Editing an antibody against a Rokubacteria UPF0033 protein

A proline, set just after a cysteine where a loop runs into a helix, marked the middle of this site. It belonged to our target, a UPF0033 domain-containing protein from unclassified Candidatus Rokubacteria.

The target sequence: MPVMADRKIDCVGLFCPVPILRVRDALRHMQPGQVLEMVSDDPAAPADMQSWAARSGHELVASDRHGPVFRFVVRKSR

The starting antibody Fv: VH: EVKLVESGGGLVKPGGSLKLSCAASGFTFSESWMSWVRQSPEKRLEWVAEVYPDNEFTYYPDTVTGRFTISRDNAKNILYLEMSSLRSEDTAMYYCTRYLDIRGRIYGFDYWGQGTLVTVSA VL: DILLTQSPASLSASVGETVTITCRASENYRSRLAWYQQKQGKSPQLLVYNADTLEEGVPSRFSGSGSDTQFSLKINTLQPEDFGTYYCQHRFSKVTTFGGGTKLEIK

Computed backbone of the complex, before any changes:
């Protein structure tokens, strides 16, 4: 069952670390428990998002691939 | 006027270490993506390190990963490259460079220093 | 990993001629290809970015073109100051790669 996102951001065409920084910035304007969806076409994004979520303490709820595009769902923890 | 001035090059034996510095002026250093690019004696160019203005992110090619460390001091406007376990193939002119960054899209290196020579020889 | 192959490796041409240098990427990614000129004893200088956009101060006789895996730098009406070595470069993901260079000698 797909997780319903409170906010969505499109990072197609941007290379790491920019998609991760866009996620960090978007989460600053959200409340704990809220969910952000981000899409990226950078093949480094899955590994970098996993590492960043672990360091930042936010939950990486989903990490999927849809053709050339990767979709990430992050829940703000604090 | 943008100015990038490298220093710290020299002769070092294989397995040795060296730290390069780049003094930056004429632009907002703390907001710029910075990089090191080297040029071999055969005139081949190779990117070897970069650091985002937010010092959380650094990237390296496989050729230097684990041996080179890029860092920056935004208060002093200095970019660094710490090199260890040096090999003869690391012999090159090392350039301090600035990325052209337009709204998060990086396009190439719009400013280069004069370079500092590193020679790794027995 | 993206390999950039420049051709030719070297060429000689006369003042007033038009030359074209090519850069081929090994994979079809959206790349932000740049071109650099390096004169003897100097650092590289940015000429073109994003495949076709001239850097400020670059003469209009230079033009970049191409997409996907095929890119070109064209120099119309060669001038004596145009000799040197030309490099292409792009970034994909976390990796920045340069071509092997093209040495342009003016007859």

Every structure and every effect on binding was computed, not measured. Each variant was compared with its parent, the best design up to that point. Antibody residues carry VH or VL, numbered sequentially along each chain, and numbered residues without that label are the target's.

Variant 1. The binder with arginine in place of VH Tyr52 and tyrosine in place of VH Asp54 was predicted to bind far less avidly than the parent. In this CDR-H2 pair, the old tyrosine had rested on Pro17 and Leu21, and the aspartate had formed a salt bridge with Arg24. No reliable pose emerged, perhaps because positive charge replaced negative near that arginine.

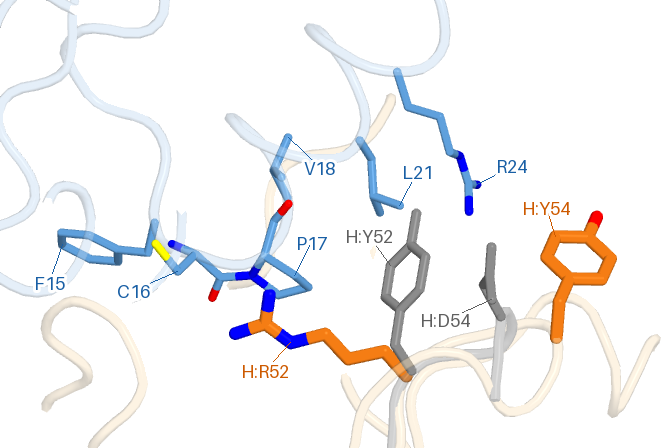
VH Arg52 and Tyr54 overlaid on the parent's pose near Pro17, Leu21 and Arg24, with old side chains gray, new ones orange and target residues blue. Each close-up shows one of several predicted models, with close polar atoms joined by dashes; only those that persist from model to model count as bonds in the text.

Variant 2. Phenylalanine in place of both VH Trp33 and VH Tyr52 made a poorer predicted binder. The CDR-H1 ring at VH 33 still covered Pro17 and Val18 and added Leu21, while VH Phe52 stayed on Pro17 and Leu21. These contacts did not explain the decline.

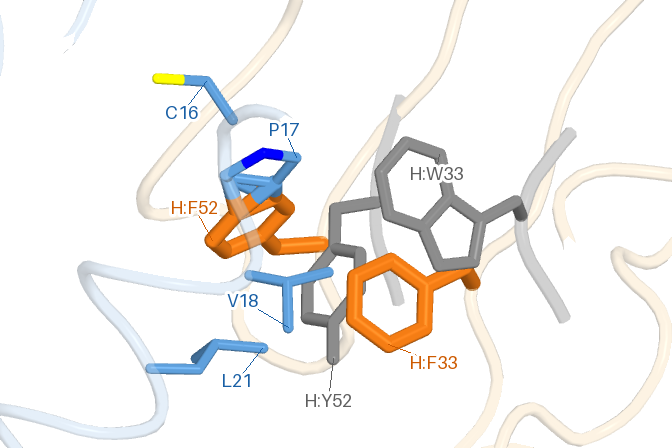
VH Phe33 and Phe52 with Pro17, Val18 and Leu21.

Variant 3. The computed effect of arginine in place of both VH Asp54 and VH Phe57 was strongly negative. The phenylalanine had lain across Pro17, Ile20 and Leu21, a nonpolar patch ill suited to charge, and the acid facing Arg24 had become a base. Either might explain why the complex could not be placed with confidence.

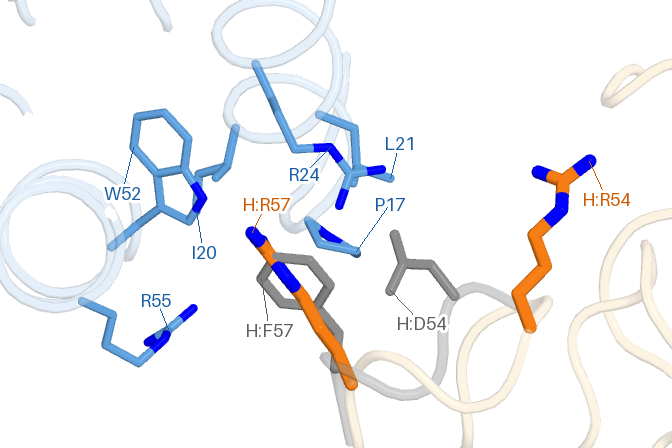
VH Arg54 and Arg57 overlaid on the parent's pose near Ile20, Leu21 and Arg24.

Variant 4. With tyrosine in place of VH Ser32, phenylalanine in place of VH Trp33 and threonine in place of VL Ala51, the binder was expected to bind more avidly. VH Phe33 kept Pro17 and Val18, and the other edited positions made no lasting contact before or after. VH Tyr52 even left Pro17, and VH Asp54 left Arg24, so the contacts offered no reason for the gain. This became the parent.

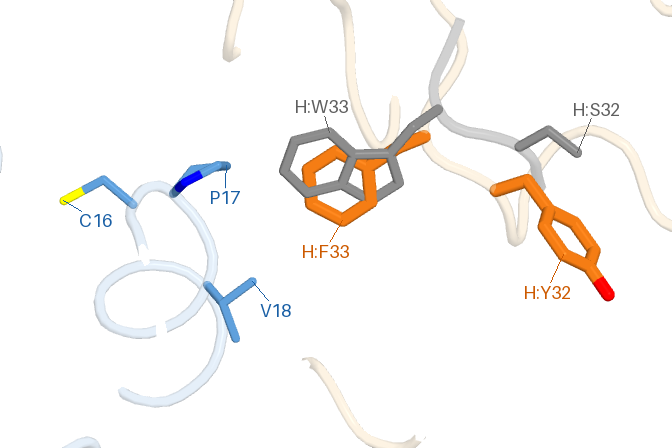
VH Tyr32 and Phe33 with Cys16, Pro17 and Val18.

Variant 5. Lysine in place of VH Arg103 and tyrosine in place of VL Ser93 made a much poorer modelled binder. The arginine, in CDR-H3, had hydrogen-bonded to Arg22 through its backbone, which lysine could also do. The CDR-L3 serine had bonded to Asp42 and touched Pro43, where a ring may have been too bulky, though no dependable pose showed this.

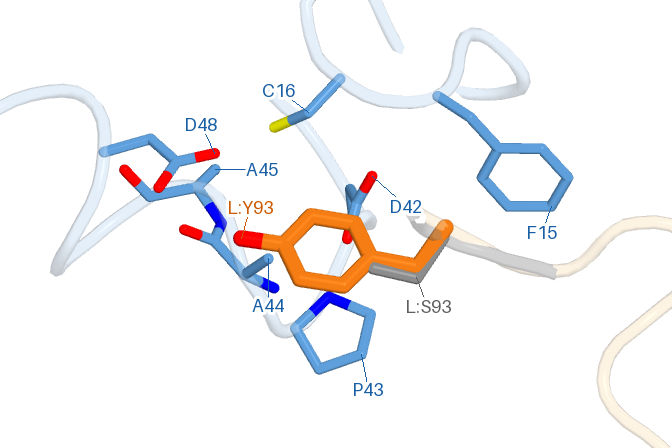
VL Tyr93 overlaid on the parent's pose near Asp42, Pro43 and Ala44.

Variant 6. The predicted effect of threonine in place of VH Tyr59, methionine in place of VL Arg91 and valine in place of VL Phe92 was sharply negative. The rings had covered Cys16 and Pro17, and Phe15 and Pro43, respectively. The arginine had leaned on Phe15 and bonded to the Cys16 backbone. Shrinking them together probably removed too much support, and the pose became uncertain.

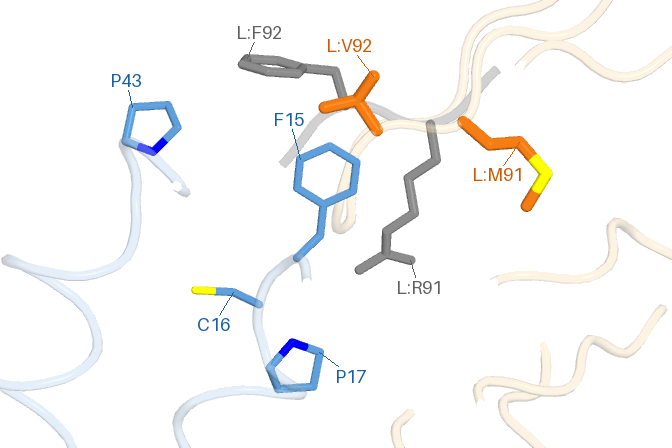
VL Met91 and Val92 overlaid on the parent's pose near Phe15, Cys16 and Pro43.

Variant 7. The binder with tyrosine in place of VH Phe57 and leucine in place of VL Phe92 was computed to bind less avidly. The tyrosine retained Pro17, Ile20 and Leu21, whereas the leucine held Phe15 but lost Pro43. That shorter reach, or the added hydroxyl, may have outweighed a new hydrogen bond from VH Arg105 to the Val12 backbone.

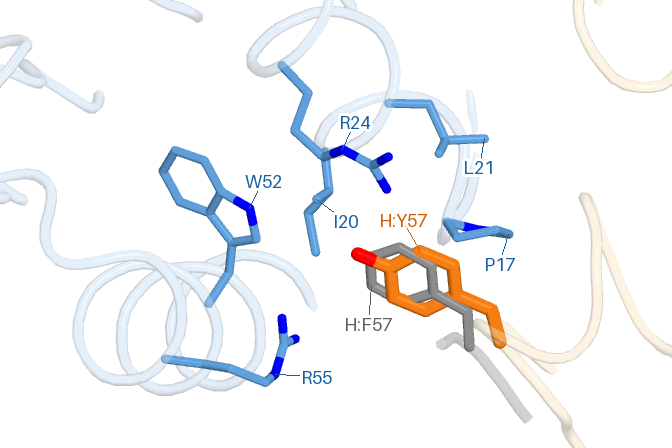
VH Tyr57 with Pro17, Ile20 and Leu21.

Variant 8. Leucine in place of VH Pro53 and isoleucine in place of VL Arg32 made a far poorer predicted binder. The leucine lost proline's contact with Leu21. The CDR-L1 isoleucine only grazed Phe15 and could not replace arginine's hydrogen bond to the Gly13 backbone, which VH Arg105 also released. These losses apparently outweighed gains by VH Phe33, Tyr52 and Asp54 at Leu21, Pro17 and Arg24, respectively.

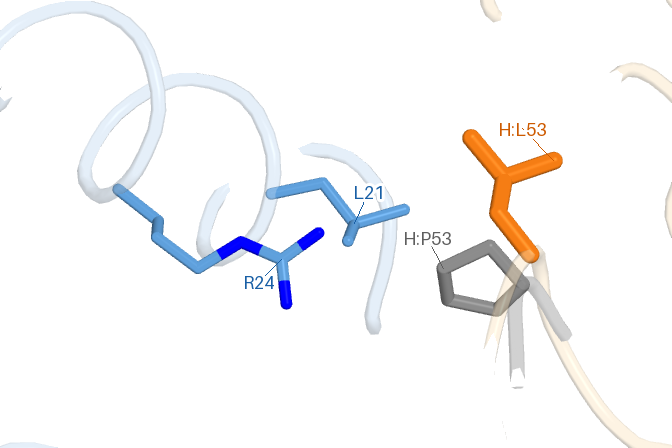
VH Leu53 with Leu21 and Arg24.

Variant 9. The modelled effect of aspartate in place of VH Glu31 and alanine in place of VH Tyr52 was positive. Neither acid engaged the target steadily, and alanine gave up Leu21, while VL Ser93 slipped off Pro43. But VH Asp54 regained Arg24, VH Glu56 hydrogen-bonded to the target's Trp52, and VH Phe57 packed against that tryptophan. Removing a ring may have let CDR-H2 settle better. These edits were carried forward.

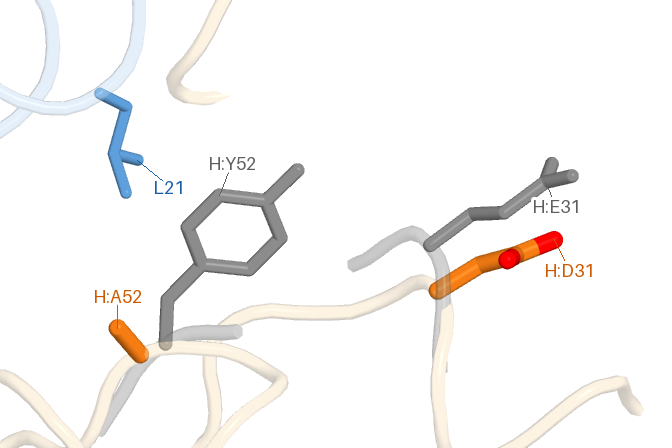
VH Asp31 and Ala52 with Leu21.

Variant 10. With tyrosine in place of VH Pro53 and leucine in place of VH Tyr107, the binder was predicted to bind more avidly. The proline had by now lost steady contact, and the new ring reached Leu21. Neither residue at VH 107 held the target. Covering the nonpolar Leu21 plausibly helped, although the edits were never separated. This was the new parent.

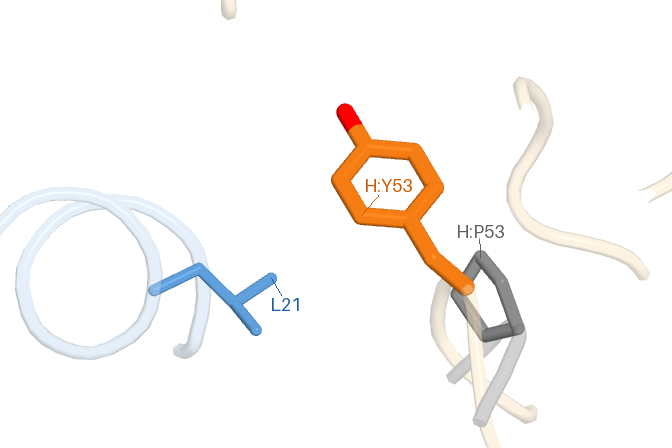
VH Tyr53 with Leu21.

Variant 11. Alanine in place of VH Phe33 and leucine in place of VH Phe57 made a much poorer computed binder. Both rings had packed against Pro17 and Leu21, the first also reaching Val18, the second Ile20 and Trp52. No trustworthy pose remained, suggesting that smaller side chains could not fill this surface.

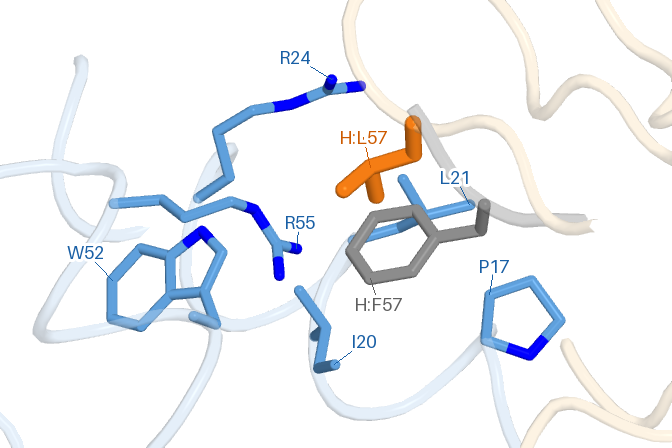
VH Leu57 overlaid with Pro17, Ile20, Leu21 and Trp52.

Variant 12. The expected effect of tyrosine in place of VH Glu56 and threonine in place of VH Ile106 was strongly negative. Tyrosine lay against Trp52 and Arg55 but forfeited the glutamate's salt bridges with Arg24 and Arg55 and its hydrogen bond to Trp52. VH Phe57 also left Trp52. Threonine lost Val18, though VH Ile102 picked it up. Packing seemed a poor substitute for charge pairing.

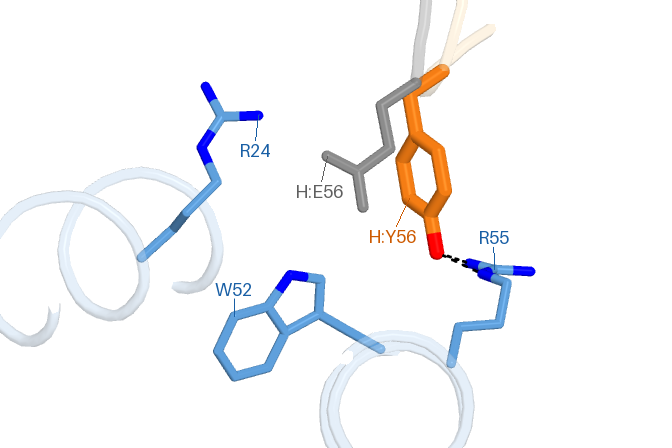
VH Tyr56 with Arg24, Trp52 and Arg55.

Variant 13. The binder with tyrosine in place of VL Arg32, alanine in place of VL Arg91 and asparagine in place of VL Ser93 was modelled as binding far less avidly. The old residues had hydrogen-bonded to the Gly13 backbone, the Cys16 backbone and Asp42, respectively. Disturbing them all at once may be why the binding position was left unresolved.

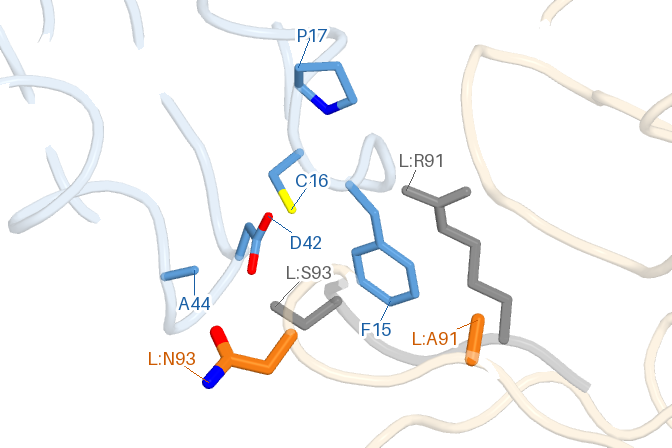
VL Ala91 and Asn93 with Phe15, Cys16 and Asp42.

Variant 14. Tyrosine in place of VH Glu50, glycine in place of VH Arg103 and aspartate in place of VL Ser93 made a far poorer predicted binder. VH 50 only brushed the target around Pro17 either way, and glycine preserved the backbone bond to Arg22. The aspartate lost serine's bond to Asp42 and merely skimmed Ala44, which VL Lys94 left. Repulsion between the acids was a plausible cause.

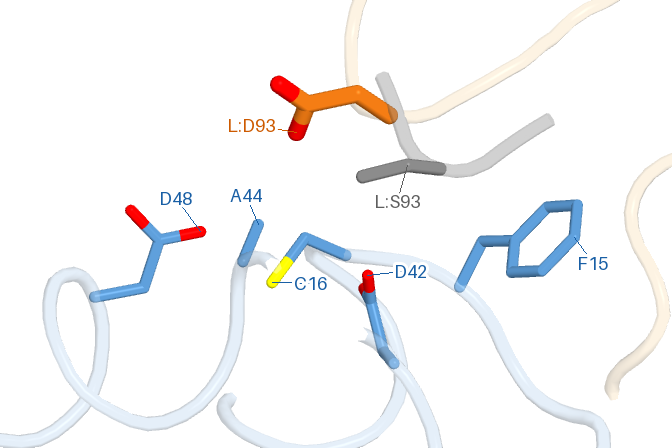
VL Asp93 with Asp42, Ala44 and Asp48.

Variant 15. The computed effect of aspartate in place of VH Phe57 and tyrosine in place of VH Gly104 was heavily negative. A charge replaced the ring covering Pro17, Ile20, Leu21 and Trp52, and bulk arrived where glycine had just grazed Leu14, Val18 and Arg22. Either could have disrupted the fit, but no credible pose was found.

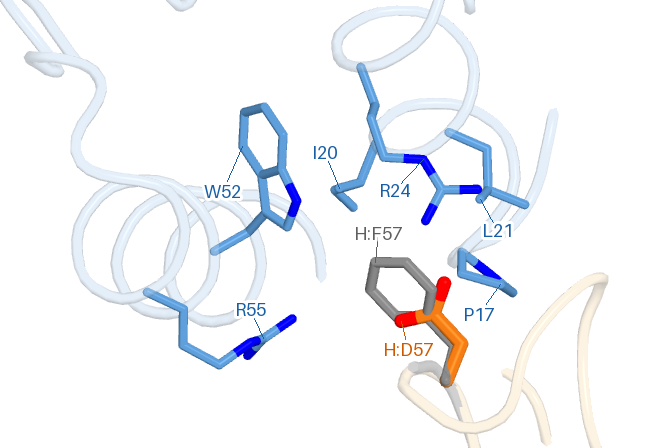
VH Asp57 overlaid on the parent's pose near Pro17, Ile20, Leu21 and Trp52.

The best design was therefore variant 10, which included the edits of variants 4 and 9. It had a confidently modelled interface and was predicted to bind far better than the start.

Its sequence: VH: EVKLVESGGGLVKPGGSLKLSCAASGFTFSDYFMSWVRQSPEKRLEWVAEVAYDNEFTYYPDTVTGRFTISRDNAKNILYLEMSSLRSEDTAMYYCTRYLDIRGRILGFDYWGQGTLVTVSA VL: DILLTQSPASLSASVGETVTITCRASENYRSRLAWYQQKQGKSPQLLVYNTDTLEEGVPSRFSGSGSDTQFSLKINTLQPEDFGTYYCQHRFSKVTTFGGGTKLEIK

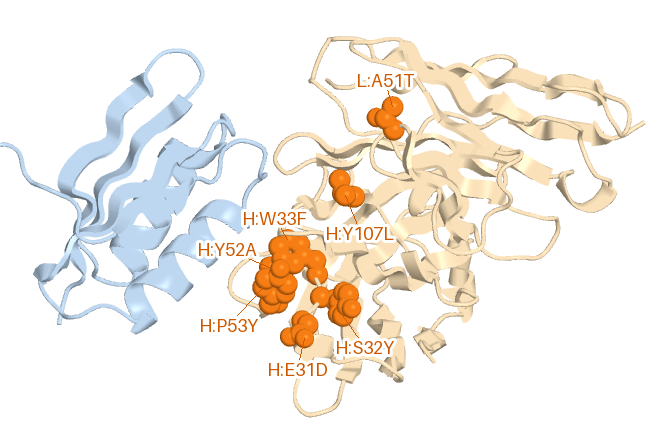
The final complex, target pale blue and binder pale orange, with side chains that differ from the start as orange spheres.

So what did this target want? Edits always came in groups, so each preference was an inference. The predictions favored aromatic rings at VH 33, 53, 57 and 59 over the nonpolar surface around Pro17 and Leu21, with room for a small residue at VH 52. They favored acids at VH 54 and 56 facing Arg24 and Arg55, and isoleucine at VH 106 on Val18.

In VL, they favored arginines at 32 and 91 for the Gly13 and Cys16 backbone, phenylalanine at 92 spanning Phe15 and Pro43, and serine at 93 for Asp42. VL Arg30 and Lys94, never edited, paired with Asp41 and Asp48. The changes to avoid, on these predictions, were charge or a smaller side chain at VH 57, loss of the CDR-H2 acids or those backbone-binding arginines, and bulk or negative charge at VL 93.